Fitting a nanobody to a DUF503 protein

How does a binder hold on to a surface where charged side chains lie among hydrocarbon ones, and helix runs beside strand? Every polar group it covers gives up water and needs a new partner, while the nonpolar groups call for a close match in shape. That is the problem posed by this site on the DUF503 domain-containing protein of Dolosicoccus paucivorans.

The target sequence: MSYVIVTAYEVELYFFESHHLKDKRRVLKSLIQRGRQRFGLSISEVDHLDHWQTGTIGLAIVSNSDSHNERIIDRFLKAIEEWYPVEITKLSRY

The starting binder, a nanobody of 124 residues: QVQLVESGGSLVQPGGSLRLSCAASGRTDKFFGMGWFRQAPGKEREFVAAIIMSLEFANYADSAKGRFTLSRDNTKNTVYLQMNSLKPDDTAVYYCAAVGPGRIGRGPDDFDYWGQGTQVTVSS

Co-folded model of the target and the binder:
Amino acid sequence: MSYVIVTAYEVELYFFESHHLKDKRRVLKSLIQRGRQRFGLSISEVDHLDHWQTGTIGLAIVSNSDSHNERIIDRFLKAIEEWYPVEITKLSRY
Amino acid sequence: QVQLVESGGSLVQPGGSLRLSCAASGRTDKFFGMGWFRQAPGKEREFVAAIIMSLEFANYADSAKGRFTLSRDNTKNTVYLQMNSLKPDDTAVYYCAAVGPGRIGRGPDDFDYWGQGTQVTVSS
Repeated sequence: MSYVIVTAYEVELYFFESHHLKDKRRVLKSLIQRGRQRFGLSISEVDHLDHWQTGTIGLAIVSNSDSHNERIIDRFLKAIEEWYPVEITKLSRY
Repeated sequence: QVQLVESGGSLVQPGGSLRLSCAASGRTDKFFGMGWFRQAPGKEREFVAAIIMSLEFANYADSAKGRFTLSRDNTKNTVYLQMNSLKPDDTAVYYCAAVGPGRIGRGPDDFDYWGQGTQVTVSS
């Protein structure tokens, strides 16, 4: 027997050191790459694409356990506020 | 009816600490998120901290970072705000807030349920 659990979030970010769209995109590119590489997340910018100081990412992870998926997401959310000049302003779970 | 009940507000000296608690009263479904706002006299209500109840991740206003710690009891709709290194500027009525399914933000309009508040006064 197998269980496939997909856990997904939408995360709105404020880029408090950004002055131009290129500043946001540089930070966001690094954030997304690290989310993929280090946390195994499926992750992309999904809204506010042309906003210079606001960005929205969608992320998902699959395993056989929602609590496992939530722990990975929890570590990622804590890490991005530590590593990047961003502030999480809204979170939505699907 | 659902009520959020705050406790722990008190008068303290600068540099002191307080622990605020908020618990749901009455029959409630599990909240997606809970948090704290505060309102000083003559000012607008401002965000302090919020947490997603299923996670350990907590989100803090700049004024709270490094001094306040938000935690939750994941077996019930209860949150705690540990406030350290208190300053006179922290004087306010502190309000507990909660949101049902789906979404949490930093604005008052992002929360569906509110407590009546507990007074915190930091004075020498």

Nothing here is measured, and every structure and effect on binding is a computed prediction. Residues are numbered sequentially along each chain, with no antibody numbering scheme. Every mutation is in the binder, whose variable loops are CDR1, CDR2 and CDR3, and each is made on the best design so far and judged against it.

1. Is binding impaired by changing Ile104 to Phe in CDR3? The starting design has no reliable placement on the target, so Ile104 has no contacts we can name. Yes, predicted binding is impaired. The binder with the larger aromatic side chain cannot be placed reliably either, which leaves no structural explanation.

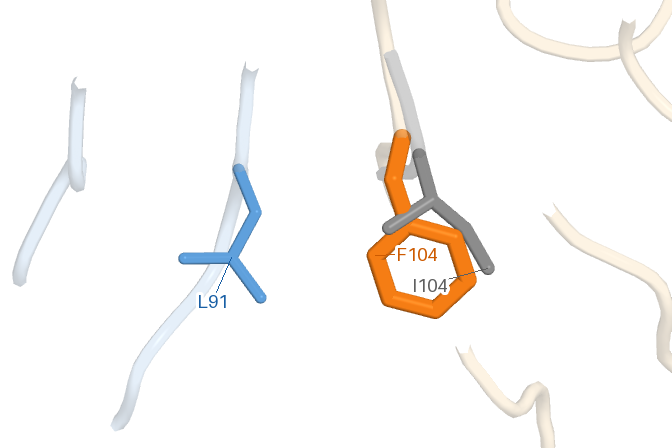
Ile104 to Phe beside target Leu91, with the old side chain in gray, the new one in orange and the target in blue. These views use one predicted model apiece and draw its polar contacts as dashes; the text follows the consensus of the predictions, so the two can differ.

2. True or false: Glu56 to Asp, at a CDR2 position with no established partner, would boost affinity for the target. False; predicted affinity goes down. The mutation keeps the negative charge and shortens its reach, but with the binding geometry still uncertain, we cannot say why that matters.

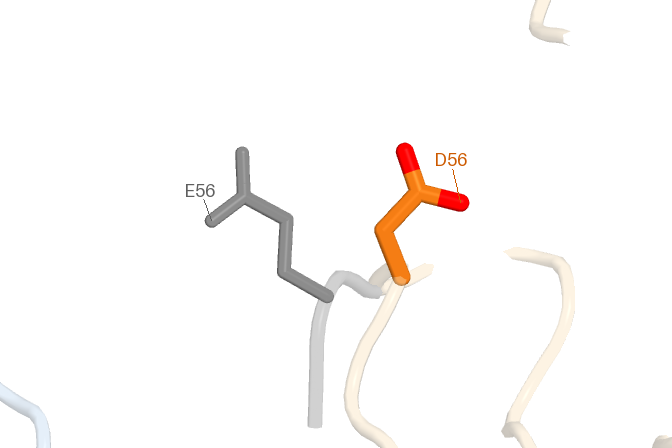
Glu56 to Asp, with the old binder laid onto the new pose and no target residue near enough to draw.

3. Is Phe57 to Asn, also in CDR2 and also without assignable contacts, likely to make the binder stickier? No, it is predicted to be less sticky. A small amide replaces a hydrophobic ring, and the complex remains too uncertain to interpret. The starting sequence is still the best design so far.

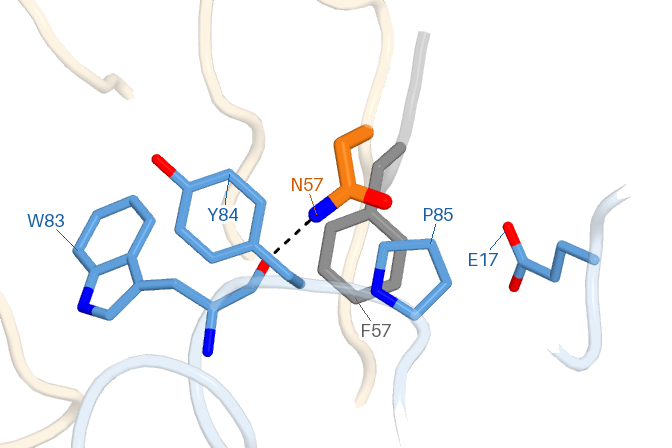
Phe57 to Asn near target Glu17, Trp83, Tyr84 and Pro85, with the old binder laid onto the new pose.

4. Is Phe31 to Tyr, on a CDR1 ring with no defined partner, likely to harm binding? No, the predicted benefit is large. The binder now takes up a credible position, with Tyr31 hydrogen bonding to target Asp66 and resting against target Arg93. Since the only addition is a hydroxyl, its directional bond probably helps settle one arrangement. Tyr31 is carried forward.

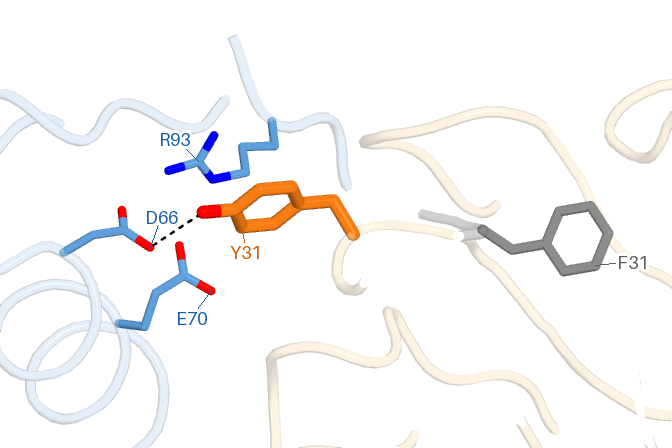
Phe31 to Tyr with target Asp66, Glu70 and Arg93, the old binder laid onto the new pose.

5. Would Arg103 to Thr together with Gly107 to Arg hurt the binder's grip? In CDR3, Arg103 lies against target Ser92, while Gly107 makes no lasting contact. No, the modelled grip improves. Thr103 keeps the packing and adds a hydrogen bond to Ser92, as suits a short hydroxyl side chain, whereas Arg107 finds no consistent partner. The new bond is a plausible cause, but the two mutations cannot be credited separately. Both are kept.

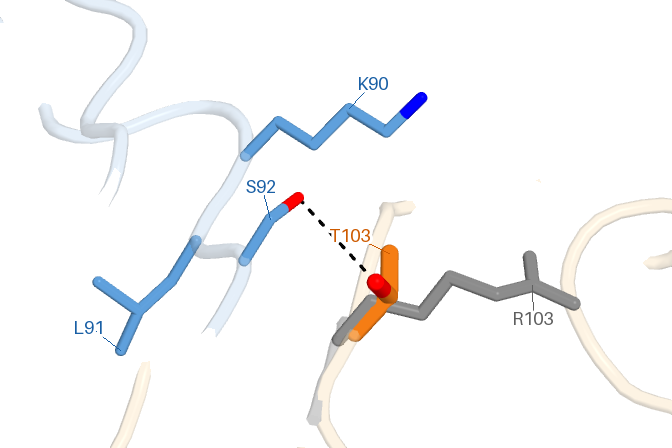
Arg103 to Thr alongside target Lys90, Leu91 and Ser92.

6. Is binding impaired by Gly102 to Thr, where the CDR3 backbone hydrogen bonds to the backbone of target Arg93? Yes, it is predicted to be severely impaired. Thr102 retains that bond, so the contacts do not explain the loss. Glycine allows backbone angles and close approaches that other residues resist, and the loop may need that freedom.

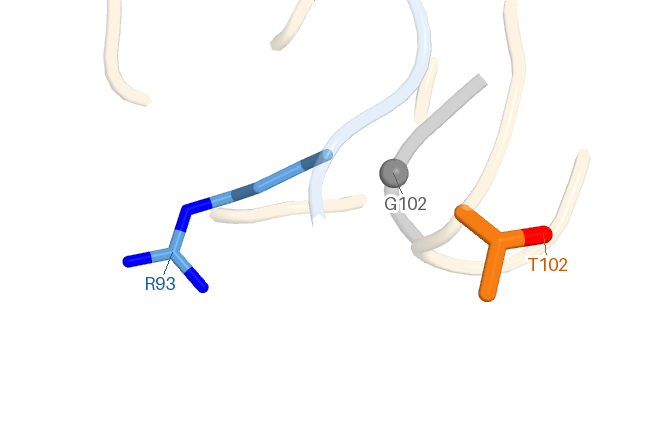
Gly102 to Thr next to target Arg93.

7. True or false: Glu56 to Leu with Asn59 to Arg would boost affinity. In CDR2, Glu56 forms a salt bridge with target Lys78 and bonds through its backbone to target Asp74, whose like charge sits close by; Asn59 hydrogen bonds to the backbone of target Ile88. False; computed affinity falls. Both hydrogen bonds survive and Arg59 packs against Ile88, but the bridge to Lys78 is gone. Binder Phe57 also loses target Leu91, binder Lys65 its salt bridge to target Glu87, and binder Arg106 its bond to the Ile88 backbone. These losses may outweigh the relief of repulsion, though neither mutation can be blamed alone.

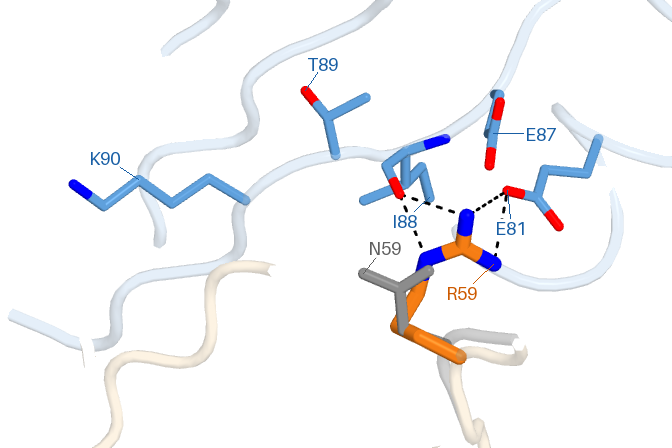
Asn59 to Arg among target Glu81, Glu87, Ile88, Thr89 and Lys90.

8. Are Leu55 to Asn and Gly102 to Ser likely to make the binder stickier? Leu55 in CDR2 nestles against target Tyr9, Glu70 and Asp74, and Gly102 pairs with the backbone of target Arg93. No, this design is predicted to be far less sticky, and it no longer docks convincingly. Lost hydrophobic packing, lost glycine flexibility or both could be responsible.

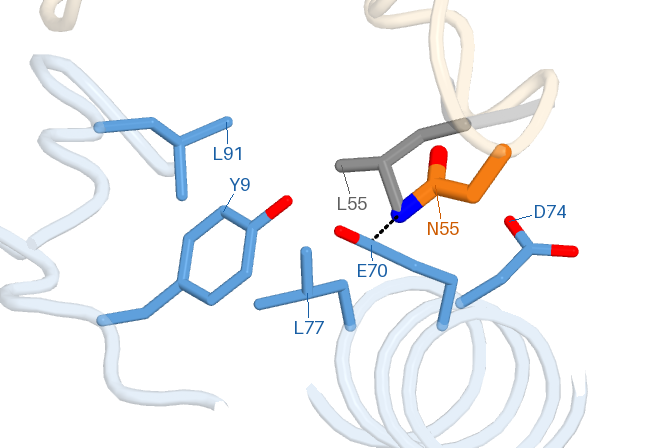
Leu55 to Asn with target Tyr9, Glu70, Asp74, Leu77 and Leu91.

9. Would Gly102 to Leu hurt the grip, given that the glycine offers only its backbone bond to target Arg93? Yes, predicted binding weakens greatly. Leu102 keeps the bond and even packs against Arg93, but binder Phe57 parts from target Leu91. Making room for a side chain here may shift the binder enough to spoil the fit elsewhere.

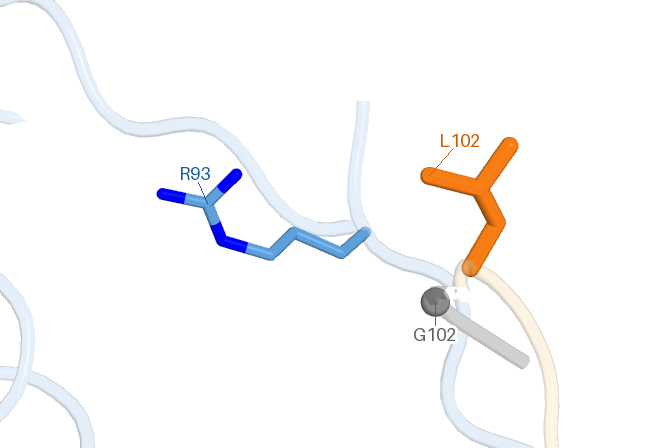
Gly102 to Leu beside target Arg93.

10. Is it likely to be harmful to combine Glu56 to Gln with Ile104 to Trp? Glu56 engages target Lys78 and Asp74, while Ile104 touches target Leu91 and pairs with its backbone. Yes, harm is predicted. Both backbone bonds persist, Trp104 spreads over target Ile88 through Leu91, and binder Asn59 and Thr103 gain hydrogen bonds to target Glu81 and the Leu91 backbone, respectively. Yet the bridge to Lys78 goes, as do binder Lys30's bridge to target Asp66 and binder Phe57's contact with Leu91. The gains apparently fail to cover the losses, with each mutation's share unknown.

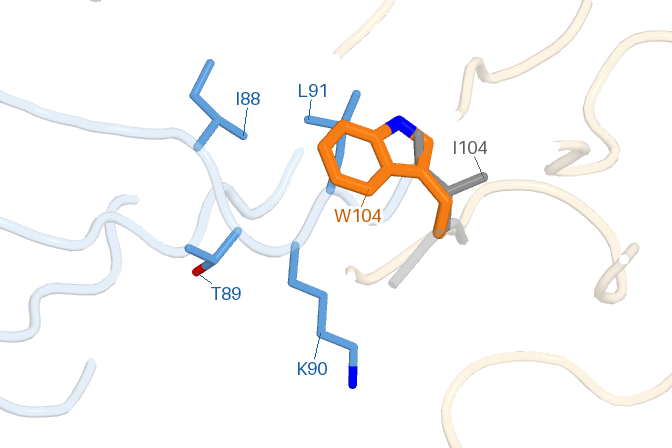
Ile104 to Trp along target Ile88, Thr89, Lys90 and Leu91.

11. Is binding impaired by Phe57 to Ile? Phe57 sits between helix and strand, touching target Leu77, Lys78, Glu81, Ile88 and Leu91, with its backbone bonded to target Asp74. Yes, the predicted impairment is large, and the binder's placement becomes unreliable. Isoleucine is hydrophobic too, but its short, branched shape probably cannot fill the space that a flat ring spans.

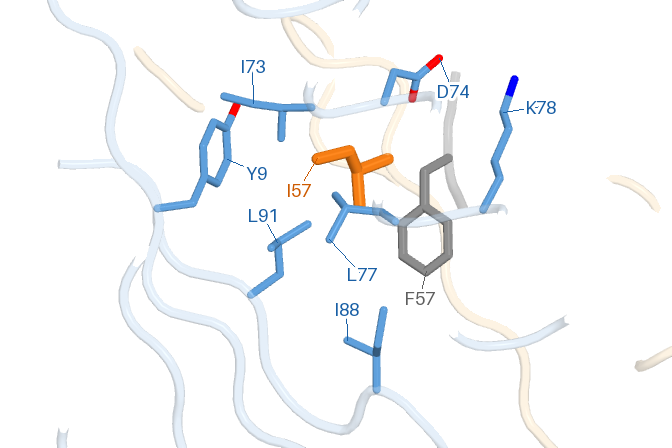
Phe57 to Ile, laid onto the earlier design's pose, among target residues including Asp74, Leu77, Lys78, Ile88 and Leu91.

12. True or false: Leu55 to Lys would raise affinity, at a position touching target Tyr9 and the acidic Glu70 and Asp74. False; predicted affinity drops sharply. Lys55 forms salt bridges with both acids and contacts target Tyr9 and Leu91. However, binder Glu56 and Lys65 lose their bridges to target Lys78 and Glu87, and binder Phe57 loses Leu91. Stripping water from a charge is costly, and the new pairs may repay neither that cost nor the wider disturbance.

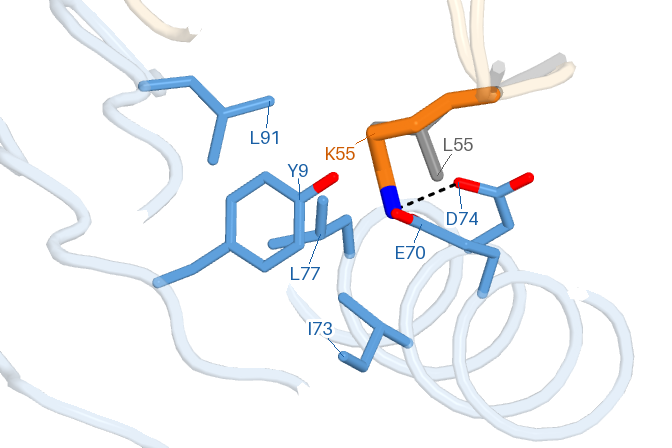
Leu55 to Lys with target Tyr9, Glu70, Ile73, Asp74, Leu77 and Leu91.

13. Is Gly105 to Glu likely to make the binder stickier, where CDR3 only grazes target Thr89 and Lys90? No, it is expected to be much less sticky. Glu105 lies against Lys90 and forms a salt bridge with it, while binder Phe57 slips off target Leu91. The loop shape that glycine permits may be worth more than the added ion pair.

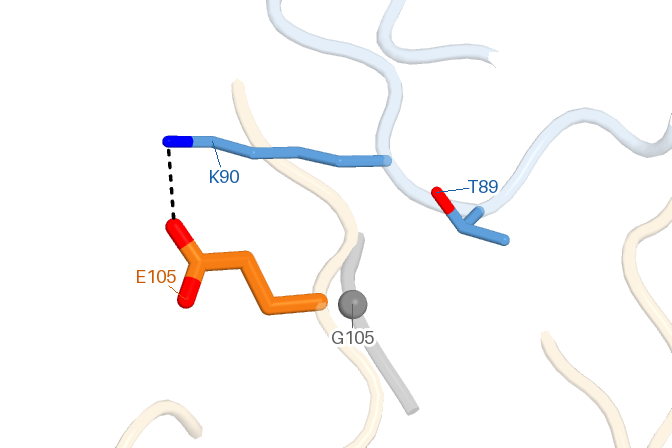
Gly105 to Glu near target Thr89 and Lys90.

14. Is Gly102 to Asn, at the backbone link to target Arg93, likely to be harmful? Yes, it is predicted to harm binding, though less than Thr or Leu does. The link remains and nothing is added, so the contacts offer no explanation. With polar and nonpolar replacements both faring worse, the likely difficulty is having a side chain here at all.

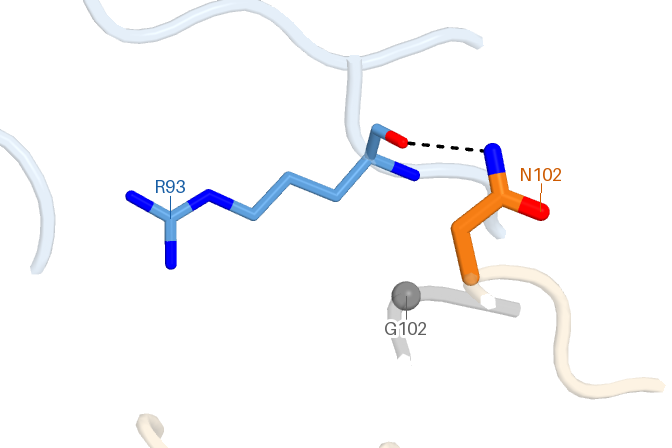
Gly102 to Asn next to target Arg93.

15. Would Phe57 to Met hurt the grip, replacing the ring that reaches target Leu77, Lys78, Glu81, Ile88 and Leu91? Yes, modelled binding weakens, though less than with Ile. Met57 preserves the backbone bond to target Asp74 and packs against Leu77, Lys78 and Ile88, but misses Glu81 and Leu91. A long, flexible chain seems to stand in for only part of the ring.

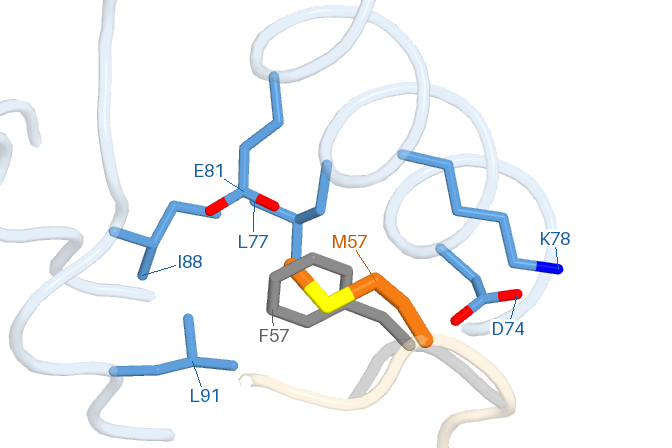
Phe57 to Met among target Asp74, Leu77, Lys78, Glu81, Ile88 and Leu91.

16. Is binding impaired by Gly105 to Trp, at the glycine that brushes target Thr89 and Lys90? Yes, predicted binding suffers, though less than with Glu. Trp105 leans on Lys90, but binder Lys65 loses its salt bridge to target Glu87. Two very different side chains each gain a contact here and cost one elsewhere, which suggests that glycine lets the binder seat better.

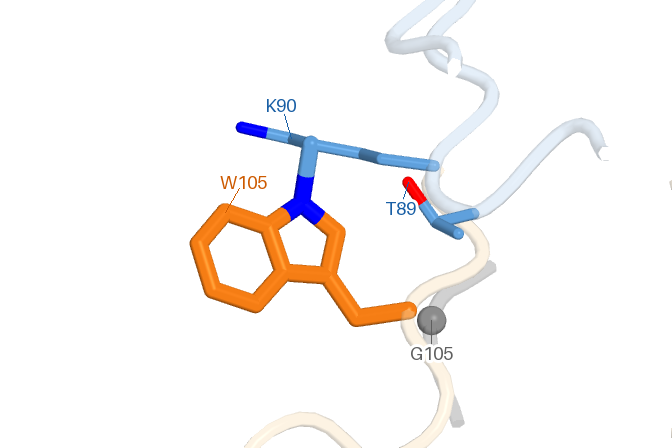
Gly105 to Trp beside target Thr89 and Lys90.

17. True or false: Leu55 to Tyr would boost affinity where the leucine meets target Tyr9, Glu70 and Asp74. False; computed affinity falls steeply, and no trustworthy arrangement of the complex emerges. The ring may be too large, or its hydroxyl too polar. Taken with Lys, and more cautiously with the Asn that came in a pair, this points to a spot suited to compact hydrocarbon.

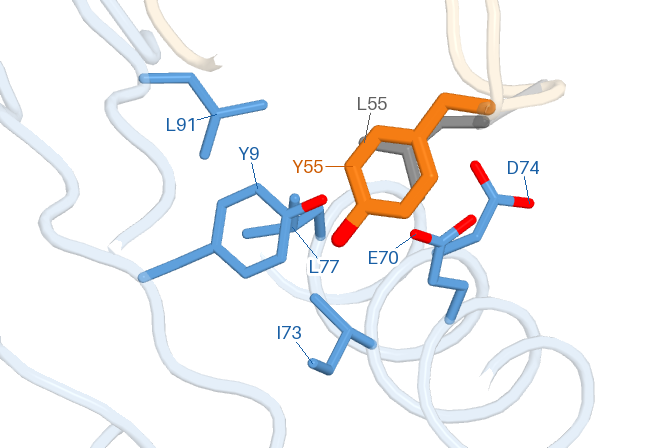
Leu55 to Tyr with target Tyr9, Glu70, Ile73, Asp74, Leu77 and Leu91.

18. Is Phe57 to Tyr likely to make the binder stickier, with the ring lying among target Leu77, Lys78, Glu81, Ile88 and Leu91? Yes, it is predicted to be stickier. Tyr57 keeps all that packing and the backbone bond to target Asp74, and adds a hydrogen bond to Glu81. The gain probably comes from giving a nearby carboxylate a partner without changing the ring's fit. Tyr57 is kept.

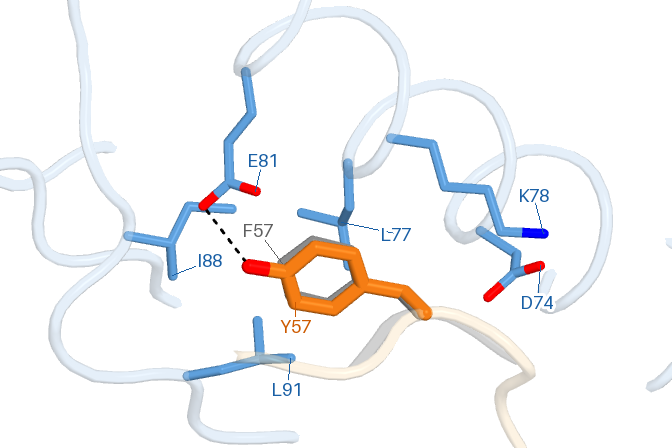
Phe57 to Tyr among target Asp74, Leu77, Lys78, Glu81, Ile88 and Leu91.

The best design overall carries Phe31 to Tyr, Phe57 to Tyr, Arg103 to Thr and Gly107 to Arg. It is predicted to bind far better than the start, with moderate confidence in the modelled interface.

Its sequence: QVQLVESGGSLVQPGGSLRLSCAASGRTDKYFGMGWFRQAPGKEREFVAAIIMSLEYANYADSAKGRFTLSRDNTKNTVYLQMNSLKPDDTAVYYCAAVGPGTIGRRPDDFDYWGQGTQVTVSS

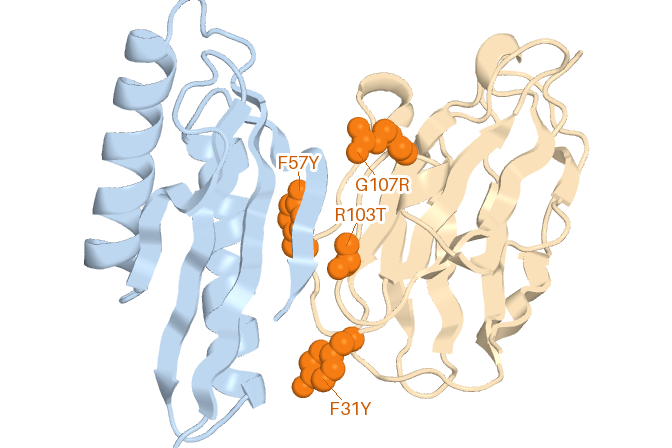
The whole final complex, with the target in pale blue, the binder in pale orange and the side chains that differ from the start as orange spheres.

So what does this target want from a binder? On the helical side, the predictions favor rings whose hydroxyls can reach an acid: binder Tyr31 for target Asp66, and binder Tyr57 for target Glu81 at the rim of the patch formed by Leu77, Ile88 and Leu91. They favor a compact, nonpolar Leu at binder position 55. Binder Glu56, facing target Lys78, also seems worth keeping, although its replacements in the docked binder come only with other mutations. Binder Ile52 against target Leu91 and binder Ser54 bonded to target Glu70 add to the CDR2 surface, but go untested.

Along the strand, the predictions favor backbone pairing, from binder Gly102 to target Arg93 and from binder Ile104 to target Leu91, with no side chain at binder positions 102 and 105. Binder Thr103, favored in company with Arg107, offers a hydroxyl to target Ser92. Farther along, binder Asn59 and Arg106 bond to the backbone of target Ile88, and the positive charges of binder Lys65 and Arg106 meet target Glu87.

The predictions disfavor filling either glycine position, removing the ring at 57, placing a charge or a bulky ring at 55 and, more tentatively, enlarging Ile104 to an aromatic. On this surface they favor small polar additions that preserve the existing fit over new salt bridges or extra bulk gained at the expense of contacts elsewhere.